A minibinder against shikimate dehydrogenase

The binder covered a surface of shikimate dehydrogenase from Enterobacterales formed by several helices, short stretches of strand and the adjoining loops, where nonpolar and charged side chains lay close together. All structures and binding effects were computed rather than measured, and may be mistaken.

Target sequence: MNNLYEKKIYAVFGNPISHSKSPEIHNFFYKLYNLNQKYIKIHLSKKNFLKNISFFFKRGGKGANITLPFKEKVFSLCHEITNRAKIAGSINTLKLFENETILGDNTDGIGFLSDLLLKKIVKRKFNILIIGAGGAARGIIYPLLKFGCNIFITNRTFNKAKILSKEFQNFGNIESITLKNLNQMKFNIIVNATSAGIFNNIPLIPENIIRKETICYDMFYKEKNTNFMKFCKNFGSNKVFNGIGMLVNQAAHSFFLWNNIFPNVKKTIKFLTKKKIKKNNKSLKY

Starting binder sequence: MPPPPRFVFKMSVYELLFDIFLFILSQVGPGEDIDVEELLEFLGGDDLTVDLDVEKEKDDDDDDDDDDDGIFKFKVEVKHDGEWEEFNFILFF

In silico complex, binder last:
Amino acid sequence: MNNLYEKKIYAVFGNPISHSKSPEIHNFFYKLYNLNQKYIKIHLSKKNFLKNISFFFKRGGKGANITLPFKEKVFSLCHEITNRAKIAGSINTLKLFENETILGDNTDGIGFLSDLLLKKIVKRKFNILIIGAGGAARGIIYPLLKFGCNIFITNRTFNKAKILSKEFQNFGNIESITLKNLNQMKFNIIVNATSAGIFNNIPLIPENIIRKETICYDMFYKEKNTNFMKFCKNFGSNKVFNGIGMLVNQAAHSFFLWNNIFPNVKKTIKFLTKKKIKKNNKSLKY
Amino acid sequence: MPPPPRFVFKMSVYELLFDIFLFILSQVGPGEDIDVEELLEFLGGDDLTVDLDVEKEKDDDDDDDDDDDGIFKFKVEVKHDGEWEEFNFILFF
């Protein structure tokens, strides 16, 4: 009887957490499919975070997303971990089963790949340049290799690209490439996985690798074009994307894990974009 | 303590379903048909069946004036300890 009136509770944990878009996205999924669920954000102390996540589940939480800086630090909470999360070395999703066992998963990489597939802009054997060798780059490598793409890692600190590519070499065709050698290659997709967009900088790549048909994808999202997007458009690409598709698709994969429903990503992106325009107009009247 | 056998079994199904999802999604690309027989051969084993139903929903939804939406409903049956267990999934594309 009590279960008929109680919502299933989900959360995103991070520090900081105030700017997370995950509650907006997941609550829209619940609306689309008339689910009695709630998604909240929880700020974690960098101390005692494992206990606080465990307490959430003990109090009836059903699943959670994990964001910075805890994604590499929550493995010990999990009784089982998906293969893709083990390989990524990072967990962004937790699921609680009825027997109180916890599954850890990572949906960042399959979220990115799903966005490319749904847009119909990736094929097997595509050459993909990833700019950056940090956690964002690491998170997308395995699903792209498993799908059958060839990956080239470049980074300002070349040794980091070398280490990252070597770590994944047993999963498919991956290699590091120096910035000076980039102009000797043609890439189907160029992915910005650096924080350079946060500081309004662009990656140091030669413009002559950008062609009309080159797909340019910035993993970061903001309301206006990022500097990487502007750079790629200026040098000729007409296929330039930001990270909103990956953001919604990674959430959709967590939702799929929890509910066995892969939600309509296209409608959700449309809602997020339309809602921002409406909110801005309302602010101008005051 | 090791997790109960039924939990370990459900985990292997979820791993399998992620692979099925990516296989199906890669087959909806331009000029490609879904080859369910090839998928089943890749997955292997006599303890598994996959039934895929593809539905195109467009015309009688008063609330929705959007593009072509594909609805992929699939049923996975997995045999464990002499019993078959059914899992149902819906993908909205």
């Amino acid at each position: 009887m009590n279960n008929l009136y109680e919502k299933k509770i989900y959360a995103v944990f991070g520090n900081p957490i105030s700017h997370s878009k995950s509650p907006e996205i997941h609550n829209f999924f619940y609306k689309l499919y008339n689910l009695n669920q709630k998604y909240i954000k929880i700020h974690l102390s960098k101390k005692n975070f494992l206990k606080n996540i465990s307490f959430f589940f003990k109090r009836g939480g059903k699943g959670a997303n994990i964001t910075l800086p805890f994604k590499e630090k929550v493995f010990s909470l999990c009784h089982e971990i998906t293969n893709r999360a083990k390989i990524a070395g990072s967990i962004n999703t937790l699921k609680l089963f009825e027997n109180e066992t916890i599954l850890g998963d990572n949906t960042d990489g399959i979220g990115f790949l799903s966005d490319l597939l749904l847009k119909k802009i990736v094929k097997r054997k595509f050459n993909i340049l990833i700019i950056g060798a940090g956690g964002a780059a690491r998170g997308i490598i395995y699903p792209l290799l498993k799908f059958g793409c060839n990956i080239f890692i470049t980074n300002r600190t070349f040794n980091k690209a070398k280490i990252l590519s070597k770590e994944f070499q047993n999963f498919g065709n991956i290699e590091s490439i120096t910035l000076k050698n980039l102009n000797q290659m043609k890439f189907n997709i160029i992915v910005n996985a650096t924080s350079a967009g946060i500081f309004n900088n662009i990656p140091l790549i030669p413009e002559n690798i950008i062609r009309k048909e080159t797909i340019c994808y910035d993993m970061f999202y903001k309301e206006k074009n990022t500097n990487f997007m502007k750079f790629c458009k200026n040098f000729g690409s007409n296929k330039v994307f930001n990270g909103i598709g990956m953001l919604v698709n990674q959430a959709a994969h967590s939702f799929f894990l929890w509910n066995n429903i892969f939600p309509n990503v296209k409608k959700t992106i449309k809602f997020l974009t339309k809602k921002k325009i409406k909110k801005n107009n309302k602010s101008l009247k005051y | 303590m090791p997790p109960p056998p039924r939990f370990v079994f459900k985990m292997s199904v979820y791993e399998l379903l992620f692979d099925i999802f990516l296989f199906i999604l890669s087959q909806v690309g331009p000029g490609e048909d879904i080859d369910v027989e090839e998928l089943l051969e890749f997955l292997g084993g006599d303890d598994l069946t996959v039934d895929l139903d593809v539905e195109k929903e467009k015309d009688d939804d008063d609330d929705d004036d959007d593009d072509d939406d594909g609805i992929f409903k699939f049923k996975v049956e997995v045999k464990h300890d002499g019993e078959w267990e059914e899992f149902n999934f819906i993908l909205f594309f």

The 93-residue starting binder met the target mainly through its first helix and third strand. Each design was built on the running best and compared with it.

Design 1. Binder aspartate 64 was changed to glutamate and aspartate 66 to tyrosine; neither loop residue had been in steady contact with the target. Predicted engagement of the target persisted almost unchanged, and the starting design remained the running best. The new side chains also found no lasting partner, which probably explains the indifference, although binder Leu22 picked up a contact with target Ile110.

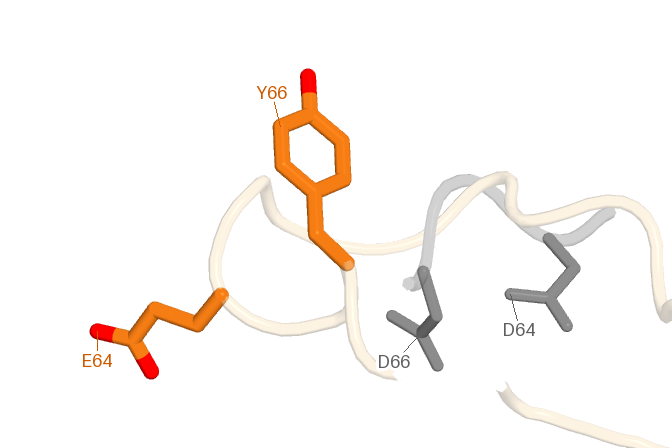
Aspartate 64 to glutamate and aspartate 66 to tyrosine, with the old binder laid onto the new pose; old side chains are gray, new ones orange and target residues blue, though none is near enough to appear here. The close-ups each come from a single predicted structure, whose polar contacts are dashed; the description keeps to bonds found in a majority of the models.

Design 2. In the third strand, phenylalanine 89 was changed to serine and phenylalanine 92 to isoleucine. Phe89 had rested on target Phe256 and Asn260, while Phe92 had lain against target Tyr33, Ile261 and Asn264 and shared a backbone hydrogen bond with Phe262. Predicted binding went down sharply, and the pair was discarded. The binder could not be placed reliably, so no new contacts could be assigned. Lost aromatic packing was a plausible cause, but the two replacements were not separated.

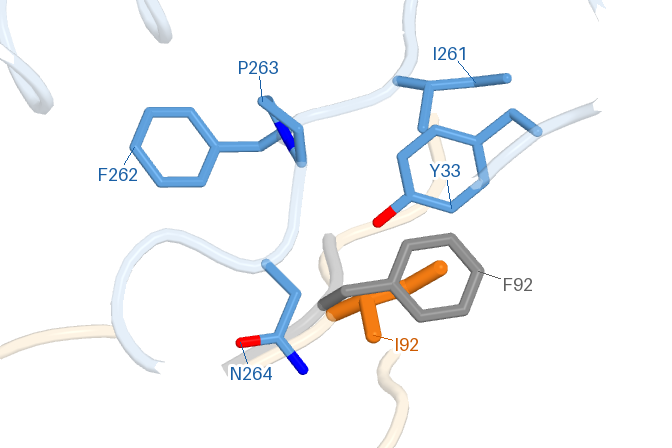
Phenylalanine 92 to isoleucine, with target Tyr33, Ile261, Phe262, Pro263 and Asn264.

Design 3. Binder phenylalanine 89, the neighbour of target Phe256 and Asn260, was changed to leucine. The result was modelled as a looser binder than the running best and was set aside. Again the position of the binder was uncertain. Because leucine is also nonpolar, the loss suggested that the size or flat face of the ring mattered beyond hydrophobicity alone.

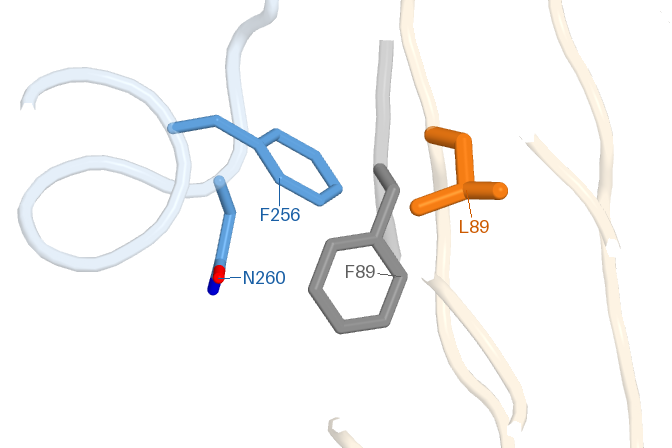
Phenylalanine 89 to leucine, with target Phe256 and Asn260.

Design 4. In the first helix, valine 8 was changed to serine and tyrosine 14 to glutamate. Val8 had grazed target Glu80; Tyr14 had hydrogen-bonded to target Lys95 and leaned on Phe97 and Leu257. The replacements pushed computed binding essentially nowhere and were not kept. Ser8 had no steady partner and binder Phe93 left target Leu118, but Glu14 still reached target Leu257. Its methylene groups may have supplied enough packing to make the ring and hydroxyl dispensable.

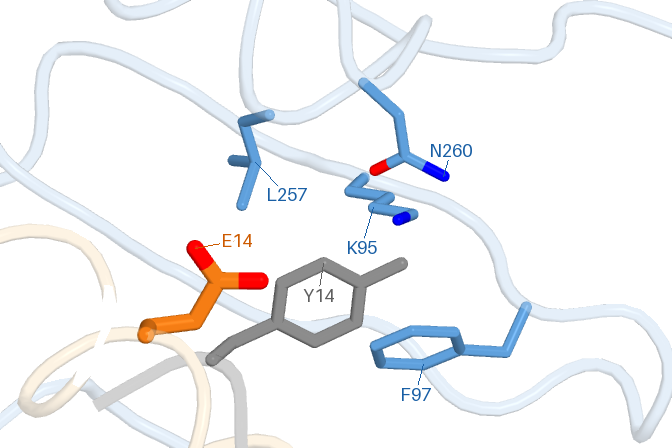
Tyrosine 14 to glutamate, with target Lys95, Phe97, Leu257 and Asn260.

Design 5. Binder phenylalanine 18, which had lain against target Arg84, was changed to glutamate. After this replacement, the binder showed a predicted gain in affinity and became the running best. Glu18 formed salt bridges from the helix to target Arg84 and Lys146, and both it and binder Leu22 touched target Ile110. A carboxylate probably suited this basic patch better than an uncharged ring.

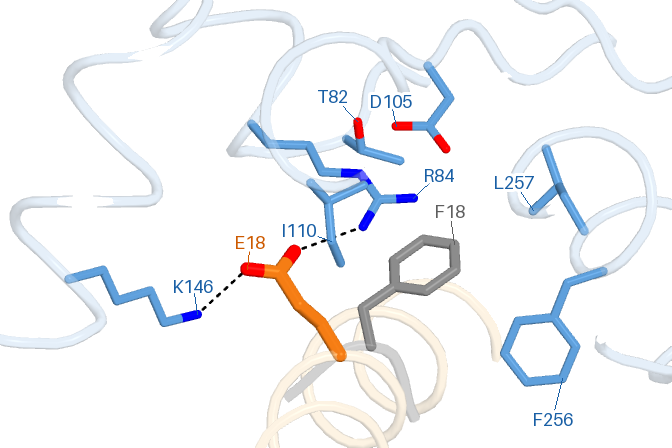
Phenylalanine 18 to glutamate, with target residues including Arg84, Ile110 and Lys146.

Design 6. One helical turn further on, phenylalanine 21, which had sat against target His253 and Phe262, was changed to histidine. Modelled engagement of the target waned, and the design was not adopted. His21 kept only Phe262, and binder Tyr14 exchanged target Lys95 and Phe97 for hydrogen bonds to Arg84 and Asp105. In this background, the smaller, more polar ring may have filled the site less well.

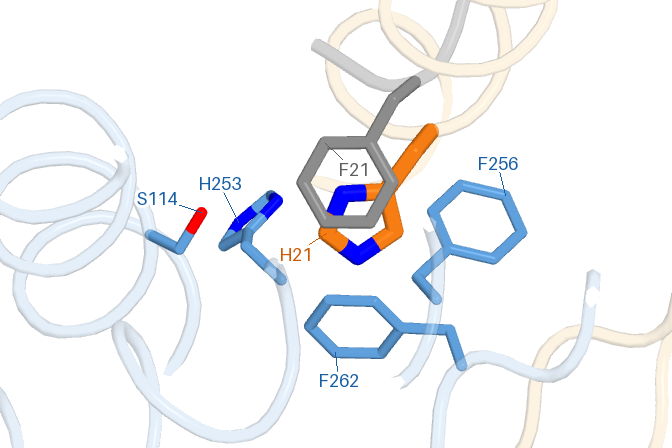
Phenylalanine 21 to histidine, with target Ser114, His253, Phe256 and Phe262.

Design 7. Methionine 11 of the binder helix, in contact with target Glu80, Thr82 and Leu103, was changed to valine. Predicted binding went up, and Val11 joined Glu18 in the running best. Valine retained Glu80 and Leu103, while binder Phe7 gained target His79 and Leu103, and binder Pro4 reached target Thr101. The shorter side chain may have let this end of the helix settle closer.

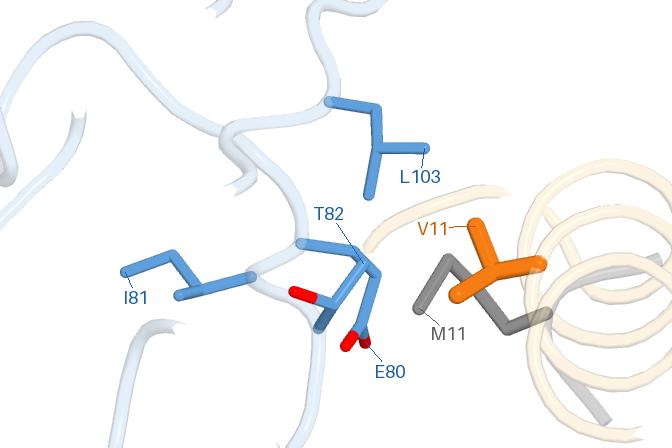
Methionine 11 to valine, with target Glu80, Ile81, Thr82 and Leu103.

Design 8. Binder glutamate 18, salt-bridged to target Arg84 and Lys146, was changed to glycine. The variant was predicted to be a far looser binder than the running best, so Glu18 stayed. Gly18 only brushed Arg84, and binder Pro3, Pro4 and Val8 also lost contacts. Removal of the charge pairing was the likely cause, perhaps compounded by the tendency of glycine to destabilize helices.

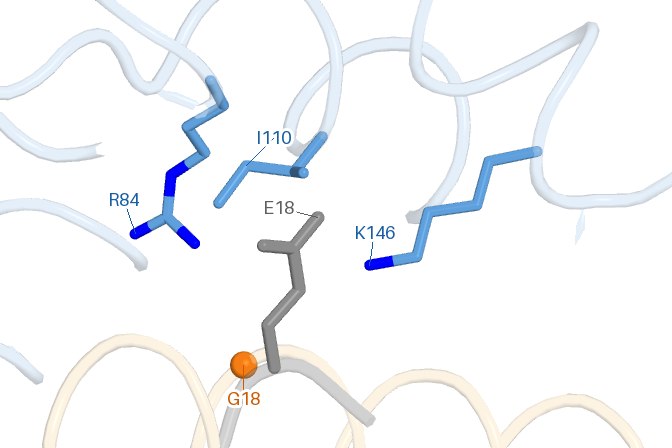
Glutamate 18 to glycine, with target Arg84, Ile110 and Lys146.

Design 9. Binder phenylalanine 89 was changed to glutamate and isoleucine 90 to tyrosine. Phe89 had touched target Phe256 and Asn260, and the Ile90 backbone had hydrogen-bonded to that of target Asn260 and Phe262. Together the replacements pushed expected binding downward and were dropped. Glu89 kept Phe256 and Tyr90 kept the bond to Phe262, but both lost Asn260, as did binder Tyr14. Weaker strand pairing may have been responsible, though neither replacement could be singled out.

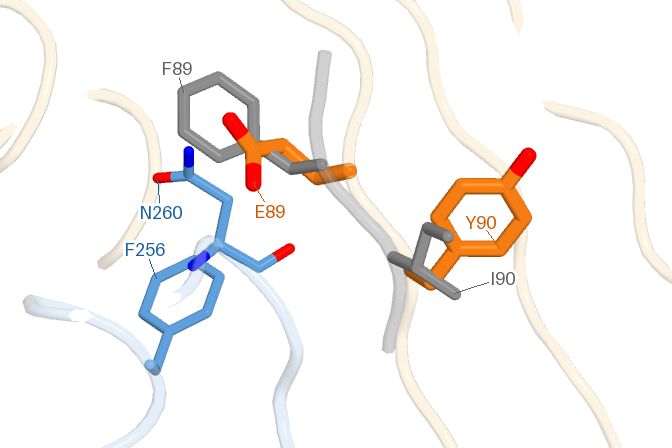
Phenylalanine 89 to glutamate and isoleucine 90 to tyrosine, with target Phe256 and Asn260.

Design 10. Binder proline 4 was changed to tyrosine and valine 11 to leucine. Pro4 had rested on target Thr101, and Val11 on target Glu80 and Leu103. Afterwards the binder showed a computed loss in affinity, and the running best stood. Tyr4 touched target His79 and Thr101, whereas Leu11 touched only Thr82, and binder Pro3 and Val8 left target Glu80. Added bulk at either position may have displaced this end of the binder.

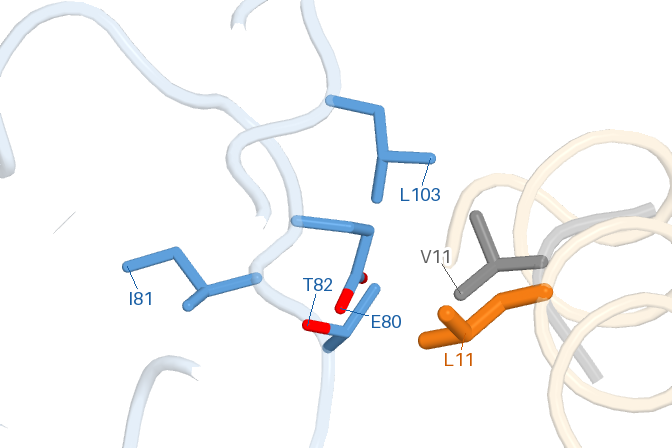
Valine 11 to leucine, with target Glu80, Ile81, Thr82 and Leu103.

Design 11. In the third strand, asparagine 88 was changed to arginine and phenylalanine 93 to asparagine. Asn88 had scarcely reached target Asn260, while Phe93 had nestled against target Leu118 and Phe262. Predicted engagement waned greatly, and neither replacement was retained. Arg88 remained marginal, Asn93 made no steady contact, and binder Pro3, Pro4 and Phe7 lost contacts too. Loss of a nonpolar anchor at 93 was a reasonable explanation, but an effect of the arginine could not be excluded.

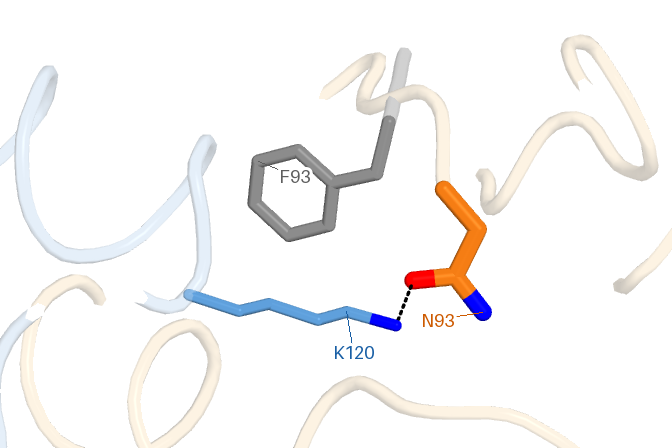
Phenylalanine 93 to asparagine, with target Lys120 and the old binder laid onto the new pose.

Design 12. Binder phenylalanine 21 was changed to histidine and aspartate 69, in the second strand, to isoleucine. Phe21 had contacted target Ser114, His253 and Phe262; Asp69 had only skimmed target Lys266. Modelled binding went up, and both replacements entered the running best. His21 again kept only Phe262, but Ile69 lay against target Asn264, and binder Glu18 gained a hydrogen bond to target His253 and packing against Arg84 and Phe256. These contacts may have outweighed what the smaller ring gave up. Histidine alone had fared worse in design 6, but that binder lacked Val11 and Ile69 was not tested alone, so the gain could be assigned only to the pair.

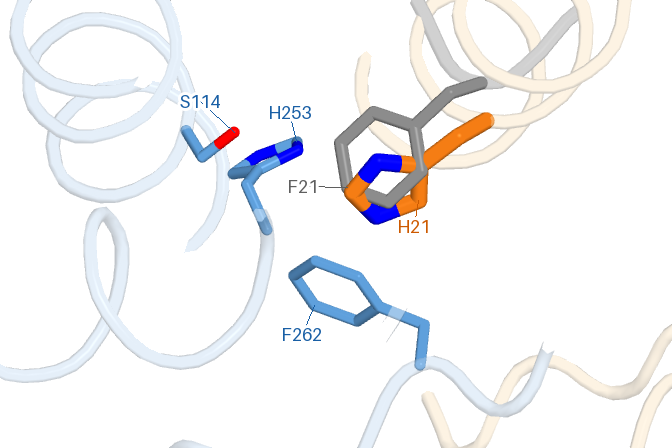
Phenylalanine 21 to histidine, with target Ser114, His253 and Phe262.

Design 13. Binder proline 4, a loop residue resting on target Thr101, was changed to histidine. This pushed predicted binding downward, and proline was retained. His4 made only glancing contact with target Asn99; binder Phe93 lost target Leu118, while binder Leu22 gained Ile110. The compact, rigid proline may have helped hold the loop against the target.

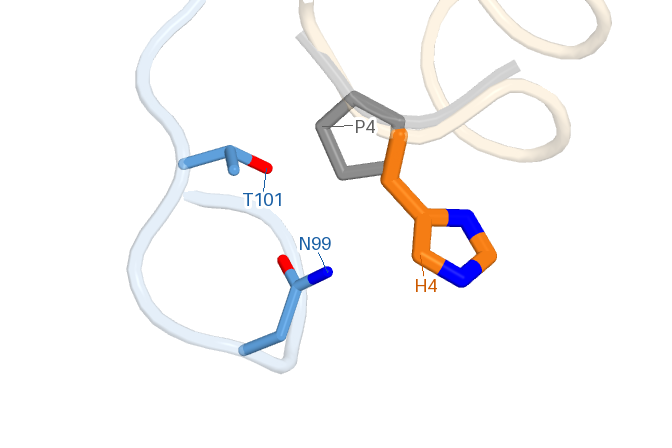
Proline 4 to histidine, with target Asn99 and Thr101.

Design 14. Binder tyrosine 14, by then leaning only on target Leu257, was changed to glycine. After the replacement, the binder showed a large predicted loss in affinity and was set aside. Gly14 had no steady contact, binder Glu15 lost its hydrogen bond to the target Asn83 backbone, and binder Phe93 left Leu118, although binder Asp63 gained a salt bridge to target Lys270. Since glutamate had been tolerated in design 4, the position probably needed a side chain that reached Leu257 and supported the helix, whether aromatic or not.

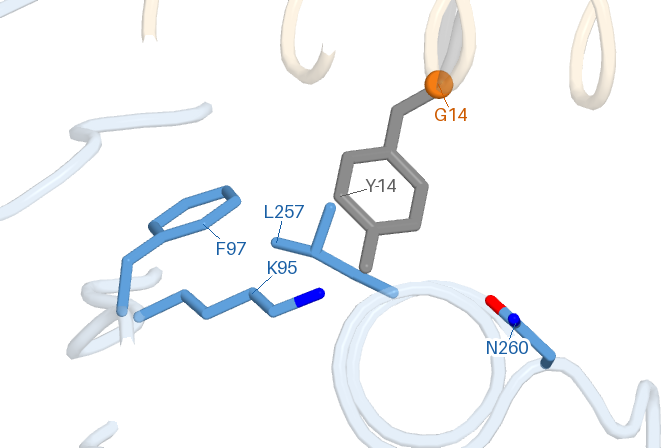
Tyrosine 14 to glycine, with target Lys95, Phe97, Leu257 and Asn260.

Design 15. Binder phenylalanine 92 was changed to histidine. It had touched target Tyr33, Ile261 and Asn264, with a backbone hydrogen bond to Phe262. Computed engagement persisted at about the same level, and the running best stood. His92 kept the backbone bond, hydrogen-bonded to Tyr33 and Asn264, and lay against target Pro263 and Asn264. Its polar bonds, with a new salt bridge from binder Asp68 to target Lys266, may have offset packing lost by binder Leu91 and Phe93.

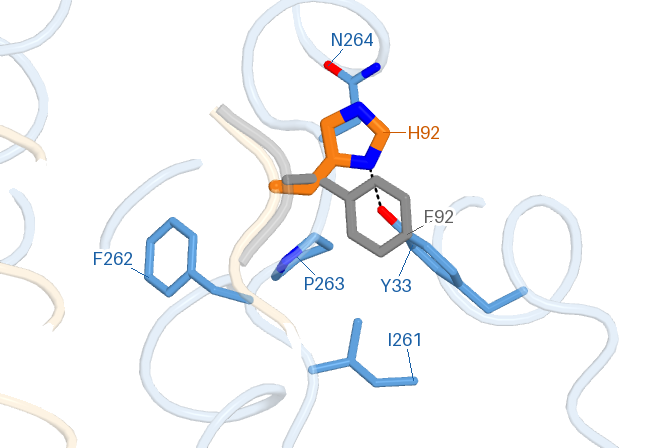
Phenylalanine 92 to histidine, with target Tyr33, Ile261, Phe262, Pro263 and Asn264.

Design 12 was the best overall and was predicted to bind far better than the start, with a confidently modelled interface. It carried phenylalanine 18 to glutamate, methionine 11 to valine, phenylalanine 21 to histidine and aspartate 69 to isoleucine.

Final binder sequence: MPPPPRFVFKVSVYELLEDIHLFILSQVGPGEDIDVEELLEFLGGDDLTVDLDVEKEKDDDDDDDDDDIGIFKFKVEVKHDGEWEEFNFILFF

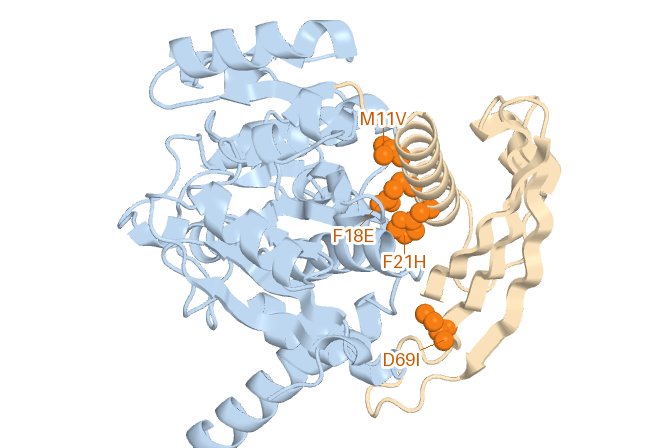
The final complex, with the target pale blue, the binder pale orange and the side chains that differ from the start as orange spheres.

Along the binder helix, the predictions favored glutamate at 18, facing target Arg84, Lys146 and His253; a compact valine at 11, beside target Glu80 and Leu103; and a side chain at 14 long enough to reach target Leu257. Proline was preferred at 4, and histidine at 21 was favored only in a binder that also carried Ile69 and Val11. Along the third strand, they favored phenylalanine at 89 against target Phe256, backbone pairing with target Asn260 and Phe262, either phenylalanine or histidine at 92 and, less certainly, phenylalanine at 93 near target Leu118. They disfavored glycine at 14 or 18, bulkier rings at 4, and every design that removed the aromatic ring from 89 or 93.